# Mutating a nanobody against an actinomycete DUF1905 protein

The starting design is a nanobody that sits with its CDR3 loop across a largely aromatic surface of its target, a DUF1905 domain-containing protein from Actinomycetes.

Target sequence: MIGIGLAVEFRTGCEGLGSVVVEWAFDGEVIEWRGPAPYFFVAMPEADSAELKEEARSLIYWGQIPVLVIIGGTEFRTALFPRGGRYLVPLKDAVRHAESIGEGDTVAVVLRPAPKGS

Starting nanobody: QWQLVESGGGLVQAGGSLRLSCTASGFTSKNLAFAWYRQTAGNEREWVAFIDDDGDTDYAKSVKGRFTISRDNAKNTVYLQMNSLKPEDTAVYYCATTEKLPYFFSETPYWGQGTPVTVSS

The predicted pose of the binder on its target:
């Protein structure tokens, strides 16, 4: 899909959805990535990815950023991983089933860095 | 059986350089990501540098501009070129790799034995 995330690409993490924590919101198409194992993902826009990387630099682990993600009515934890200047949001089977998400669908994503441990 | 073998550590004067190497063997995946960590006595391992299977890199703030991570996929080897070394860089340096995404799959990375680096004043 071309034009991923245009409606929300200019939001900075500091000024996202008005949360007391830094959040990013964007729309993206669900794609399949055929790496060592096939995964389904939504790519974060490049500008948002660069901002997130700088904001969450102290949390980066193996190039990945631990996050809390909201898609539709489902909230879940995962890690974003970098690919080609963008962070990919992995979509587990349970999330895709709960939200009836398939390859090629456009989904609205809200996420924030969420350090491991509590 | 898998192995990660580190080499290149040693004693060096401040301002000097060292090149660490880490060779991976016995892993089933061809798309390994690599990282270098370092550890001083009484402290947790500190991340230093990362390189993914596509060659994208990232560095800890304390080493950015001085250290360079690189890889040679034909030899299954990752390197850490350490320039402008400071006494604060003294540590045991560990190579690590993963075949799966650690956070997403809750996998523990595979670790090398460590190679000591001492930077004297």

Numbering runs sequentially along each chain, without an antibody scheme. Target Trp62, on a loop, nestles among binder Ala33, Ala35, Tyr37, Phe50, Ala96, Thr98, Pro102 and Pro109. In the binder's CDR2, Asp53 and Asp54 form salt bridges with target Arg83, and Asp58 with target Lys53 and Arg57.

All structures and effects here come from computer prediction, with nothing measured in a laboratory. Each round mutates the reference, meaning the best nanobody so far.

1. What happens on changing lysine 100 to tyrosine and leucine 101 to alanine in CDR3? Result: The pair is expected to enhance affinity and becomes the reference. Binder Lys100 has no steady partner, whereas Tyr100 lies against target Trp62, Gln64 and Phe81 and hydrogen-bonds to the Trp62 backbone. Binder Leu101 rests on target Phe81, which the smaller Ala101 only grazes. The loop also resettles, with binder Tyr103 gaining a hydrogen bond to the backbone of target Phe40. The new ring plausibly helps, but neither mutation is tested alone.

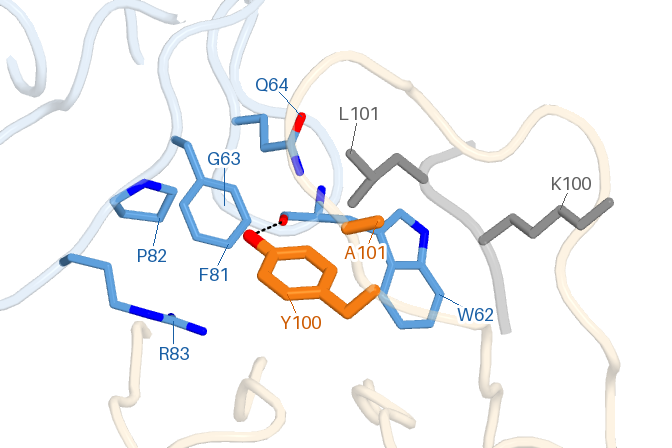
Lysine 100 to tyrosine and leucine 101 to alanine near target Trp62, Gln64 and Phe81, with the old binder laid onto the new pose (old side chains gray, new orange, target blue). Here and below, any dashes link polar atoms that lie close in one sampled model; the discussion ignores those that don't recur across predictions.

2. How does changing tyrosine 103 to phenylalanine affect this reference? Result: The variant is predicted to bind far more weakly and is dropped. Binder Tyr103 touches target Tyr39, Pro90, Leu91 and Lys92 and bonds to the Phe40 backbone. Phenylalanine keeps the ring but lacks the hydroxyl, which may help seat this version of CDR3. The variant cannot be placed reliably, so that explanation is tentative.

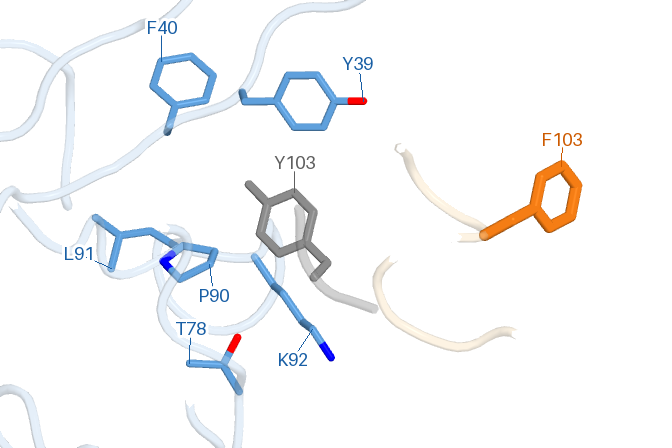
Tyrosine 103 to phenylalanine, laid onto the earlier pose, near target Tyr39, Phe40, Pro90 and Lys92.

3. What about proline 102 to glycine? Result: It underperforms badly in silico, and proline stays. In the reference, binder Pro102 fits among the rings of target Trp33, Tyr39, Phe41 and Phe81, all on strands. Glycine removes that nonpolar surface and loosens the backbone, either of which could explain why no dependable complex emerges.

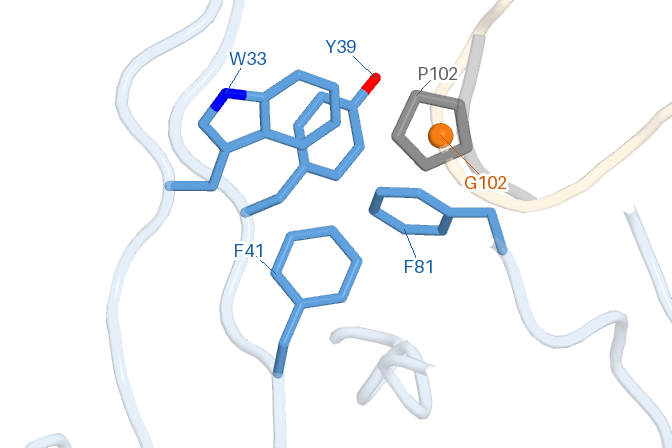
Proline 102 to glycine beside target Trp33, Tyr39, Phe41 and Phe81.

4. What follows from tyrosine 100 to serine with phenylalanine 105 to leucine? Result: Affinity is expected to fall sharply, so the reference stands. Serine is too small to cover target Trp62, Gln64 and Phe81 as binder Tyr100 does, and leucine replaces a ring lying along target Tyr61, Gln64, Ala79 and Lys116. Lost aromatic surface is a likely cause, though the variant's placement is uncertain and the blame cannot be divided.

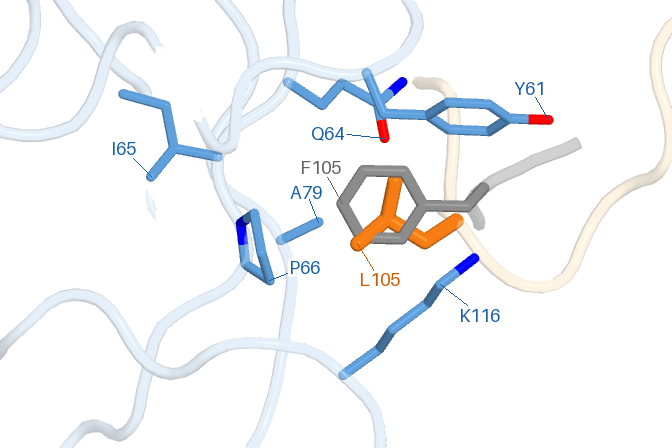
Phenylalanine 105 to leucine near target Tyr61, Gln64, Ala79 and Lys116.

5. How do phenylalanine 50 to tryptophan and threonine 98 to tryptophan fare together? Result: Much weaker binding is predicted, and neither is kept. Binder Phe50 in CDR2 and Thr98 in CDR3 both border target Trp62, with Phe50 also meeting target Gly63. The variant has no convincing bound arrangement, perhaps because the bulkier rings crowd the space that the target's tryptophan occupies.

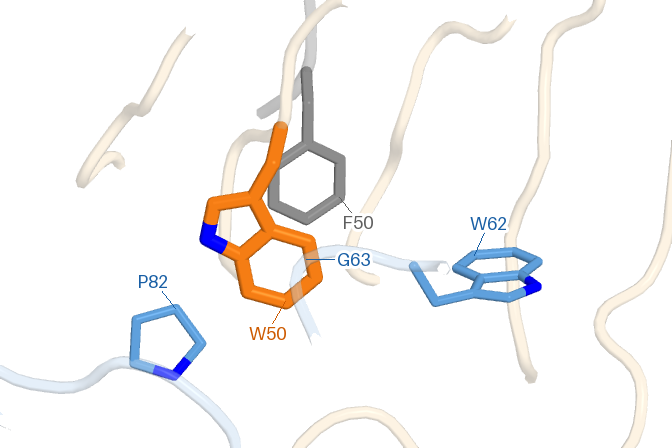
Phenylalanine 50 to tryptophan beside target Trp62, Gly63 and Pro82.

6. What is the effect of tyrosine 100 to serine with proline 109 to isoleucine? Result: This pair underperforms in silico and is set aside. Both original binder residues lean on target Trp62, and Tyr100 also bonds to its backbone. The mutations may loosen that enclosure, but the modelled complex is too uncertain to show new contacts.

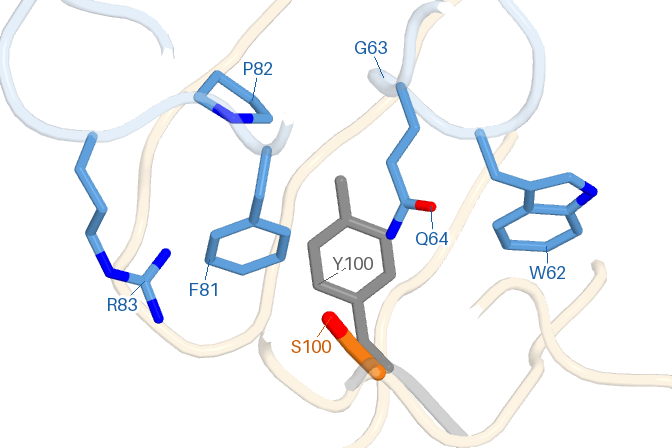
Tyrosine 100 to serine near target Trp62, Gln64 and Phe81.

7. What comes of threonine 97 to isoleucine with tyrosine 100 to leucine? Result: The mutations are expected to reduce affinity, leaving the reference unchanged. Binder residue 97 only brushes target Trp62 in either form. Binder Leu100 still reaches target Phe81 but gives up Gln64 and Trp62, including the hydrogen bond. This suggests that a merely hydrophobic side chain does only part of tyrosine's job, although Ile97 may contribute.

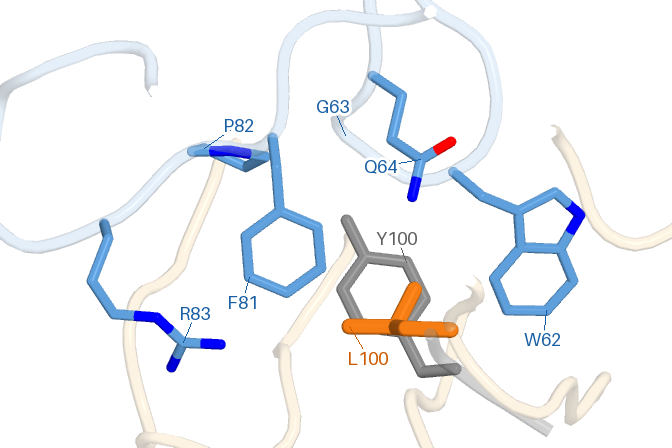
Tyrosine 100 to leucine near target Trp62, Gln64 and Phe81.

8. What does threonine 98 to isoleucine do? Result: The variant is predicted to bind more tightly and becomes the reference. Both side chains are branched and touch target Trp62, but isoleucine trades a hydroxyl for more hydrocarbon, probably a better match for the indole ring. The gain comes even though binder Tyr103 loses its hydrogen bond to target Phe40.

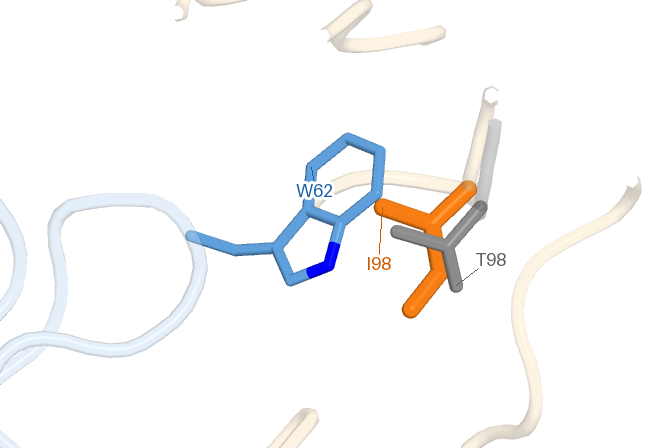
Threonine 98 to isoleucine beside target Trp62.

9. How does the design respond to phenylalanine 50 to lysine with tyrosine 100 to isoleucine? Result: In silico it underperforms by a wide margin and is discarded. Lysine puts a charge where the binder's ring meets target Trp62 and Gly63, while isoleucine cannot make tyrosine's hydrogen bond to the Trp62 backbone. Either could be costly, and there is no trustworthy structure to tell them apart.

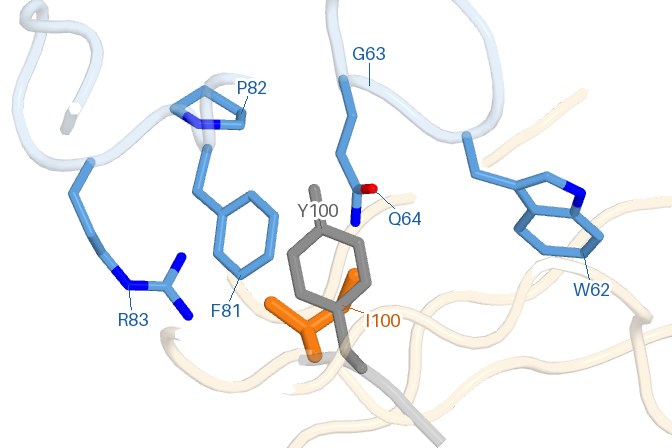
Tyrosine 100 to isoleucine near target Trp62, Gln64, Phe81 and Pro82.

10. What happens with tyrosine 103 to phenylalanine plus phenylalanine 104 to isoleucine? Result: The pair outperforms the reference in silico and is carried forward. Binder Phe103 keeps target Pro90 and Lys92 and adds Tyr39. Where binder Phe104 only skims target Tyr61 and Gln64, Ile104 settles against both and against Trp62, and its backbone hydrogen-bonds to Gln64. Binder Tyr100 lets go of target Pro82. The contrast with round 2 may arise because the bond to target Phe40 is already gone, or because binder Ile104 compensates.

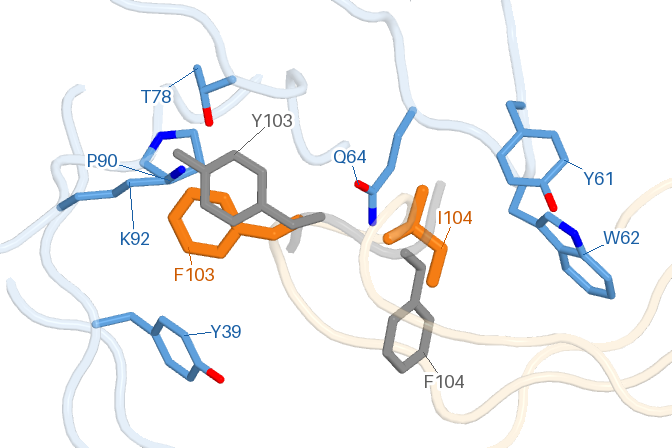
Tyrosine 103 to phenylalanine and phenylalanine 104 to isoleucine among target Tyr39, Tyr61, Trp62, Gln64 and Pro90.

11. What about phenylalanine 103 to tryptophan? Result: Predicted affinity is essentially unchanged, and phenylalanine stays. The larger ring leaves target Tyr39, Pro90 and Lys92 for Thr78 and Ala79, apparently exchanging one patch for another of similar worth.

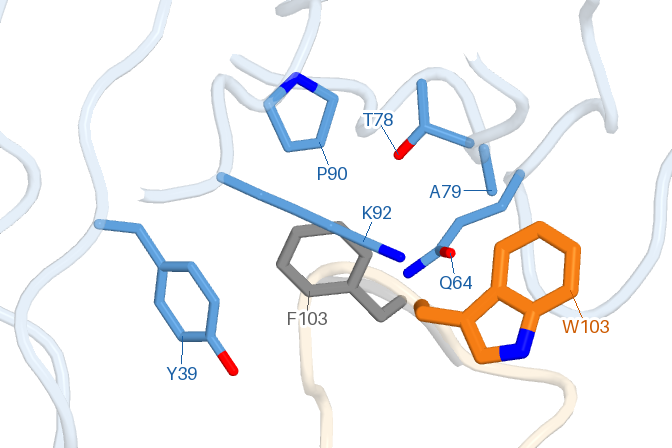
Phenylalanine 103 to tryptophan near target Tyr39, Thr78, Ala79, Pro90 and Lys92.

12. How do isoleucine 98 to threonine and tyrosine 100 to arginine act together? Result: They are expected to reduce affinity greatly and are not kept. Binder Thr98 still touches target Trp62 but reverses round 8. Binder Arg100 finds no lasting partner, forfeiting tyrosine's hold on target Trp62 and Phe81. Binder Pro102 also loses target Phe81, and binder Ile104 its packing with target Tyr61 and Trp62, suggesting that the replaced residues help seat the wider loop.

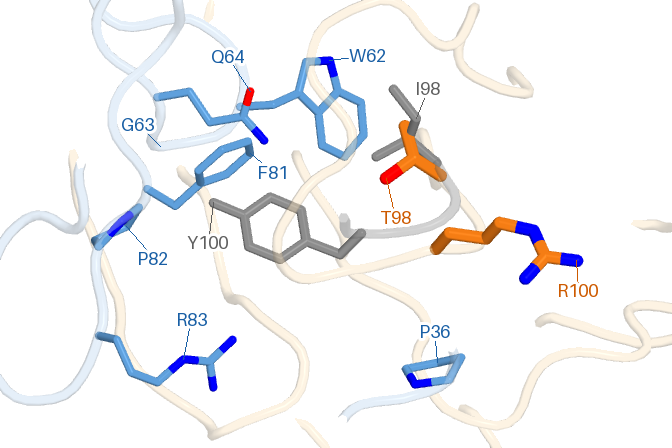
Tyrosine 100 to arginine and isoleucine 98 to threonine near target Trp62, Gln64, Phe81 and Arg83.

13. What is the effect of serine 106 to glutamate? Result: Tighter binding is predicted, making this the reference. Binder Ser106 makes no consistent contact, whereas the longer, negatively charged Glu106 forms a salt bridge with target Lys92. Binder Pro102 also gains target Pro90. The charge pair plausibly fastens this edge of CDR3.

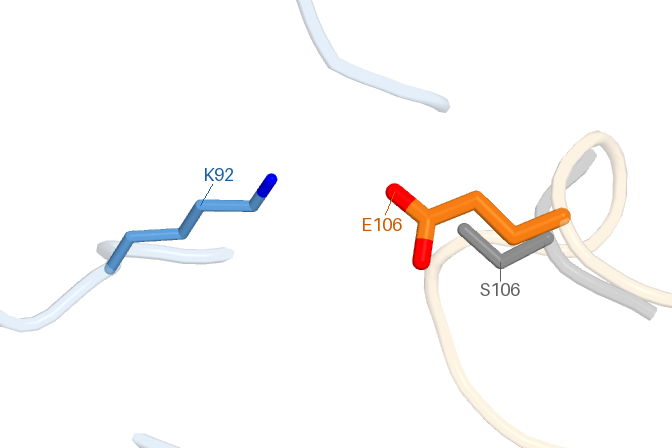
Serine 106 to glutamate beside target Lys92.

14. What does phenylalanine 34 to valine do in CDR1? Result: It underperforms in silico, so phenylalanine remains. Either residue hardly reaches target Trp62, and the contacts do not explain the loss. Binder Phe34 may instead support the nanobody's own fold.

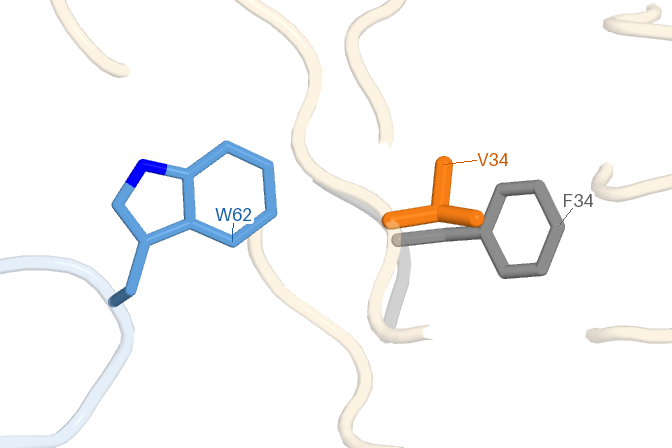
Phenylalanine 34 to valine near target Trp62.

15. What follows from asparagine 31 to leucine with alanine 96 to phenylalanine? Result: The variant is predicted to bind much more weakly and is dropped. Binder Asn31 makes only glancing contact with target Pro36, while binder Ala96 sits directly against target Trp62. A phenyl ring there could obstruct the tryptophan, but the variant has no reliable placement, and the leucine may share responsibility.

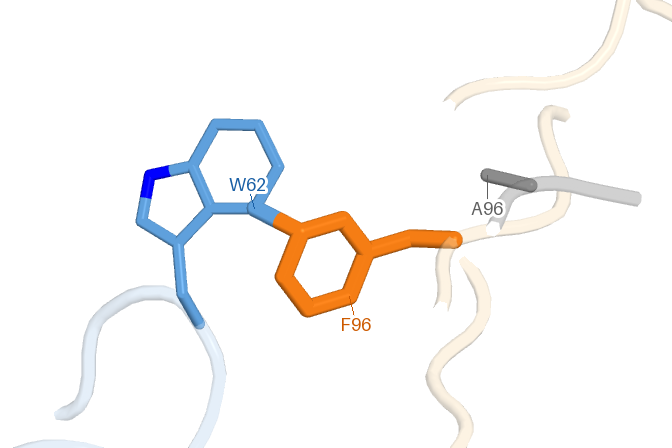
Alanine 96 to phenylalanine beside target Trp62.

16. How do aspartate 58 to glutamate and isoleucine 104 to leucine fare? Result: Expected affinity drops steeply, and the reference stands. Binder Asp58 pairs with both Lys53 and Arg57 in the target's helical region, but Glu58 keeps only Lys53. Binder Leu104 retains target Trp62 and Gln64 but loses Tyr61. Binder Phe105 gains target Gln64, Ile65 and a backbone hydrogen bond to Lys116, while binder Glu106 loses its bridge to target Lys92. Shape seems to matter even with charge and hydrophobicity preserved, though neither mutation is isolated.

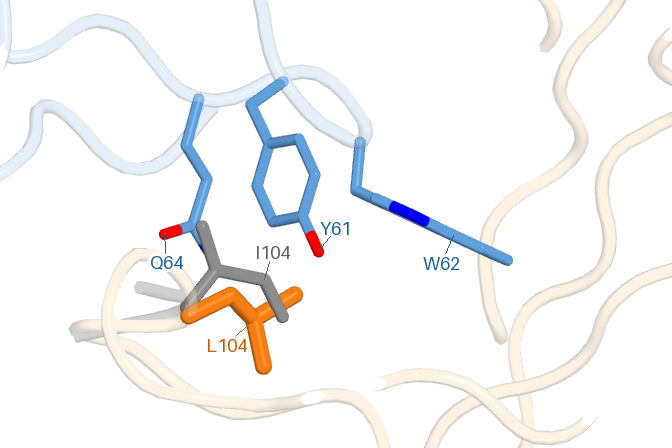
Isoleucine 104 to leucine near target Tyr61, Trp62 and Gln64.

The best design is the reference from round 13, predicted to bind far more tightly than the start. It carries Ile98, Tyr100, Ala101, Phe103, Ile104 and Glu106, and its interface is modelled with confidence.

Final nanobody: QWQLVESGGGLVQAGGSLRLSCTASGFTSKNLAFAWYRQTAGNEREWVAFIDDDGDTDYAKSVKGRFTISRDNAKNTVYLQMNSLKPEDTAVYYCATIEYAPFIFEETPYWGQGTPVTVSS

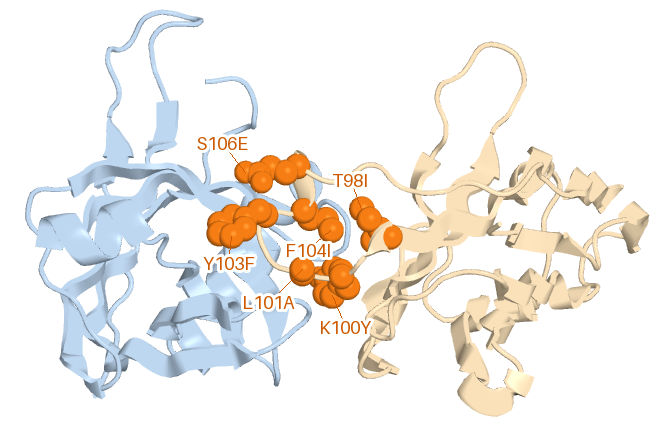
The whole final complex, with the target pale blue, the binder pale orange and side chains that differ from the start as orange spheres.

Above all, the predictions favor a snug, mostly nonpolar enclosure for target Trp62. The binder supplies small alanines at 33, 35 and 96, along with Phe50, Ile98, Pro109 and a Tyr100 that combines ring contact with a hydrogen bond to the target backbone. Along CDR3, they favor proline at 102 in the target's aromatic cluster, an aromatic ring at 103, and Ile104 and Phe105 against target Tyr61. Acidic binder residues complete the fit: aspartates 52 to 54 for target Arg83, Asp58 for target Lys53 and Arg57, and Glu106 for target Lys92.

The predictions disfavor glycine at binder position 102 and valine at 34. On the evidence of paired mutations, they also disfavor replacing binder Tyr100 or adding large rings or charge around target Trp62. Even conservative swaps need checking in context, since the same mutation can accompany a predicted loss in one design and a gain in another.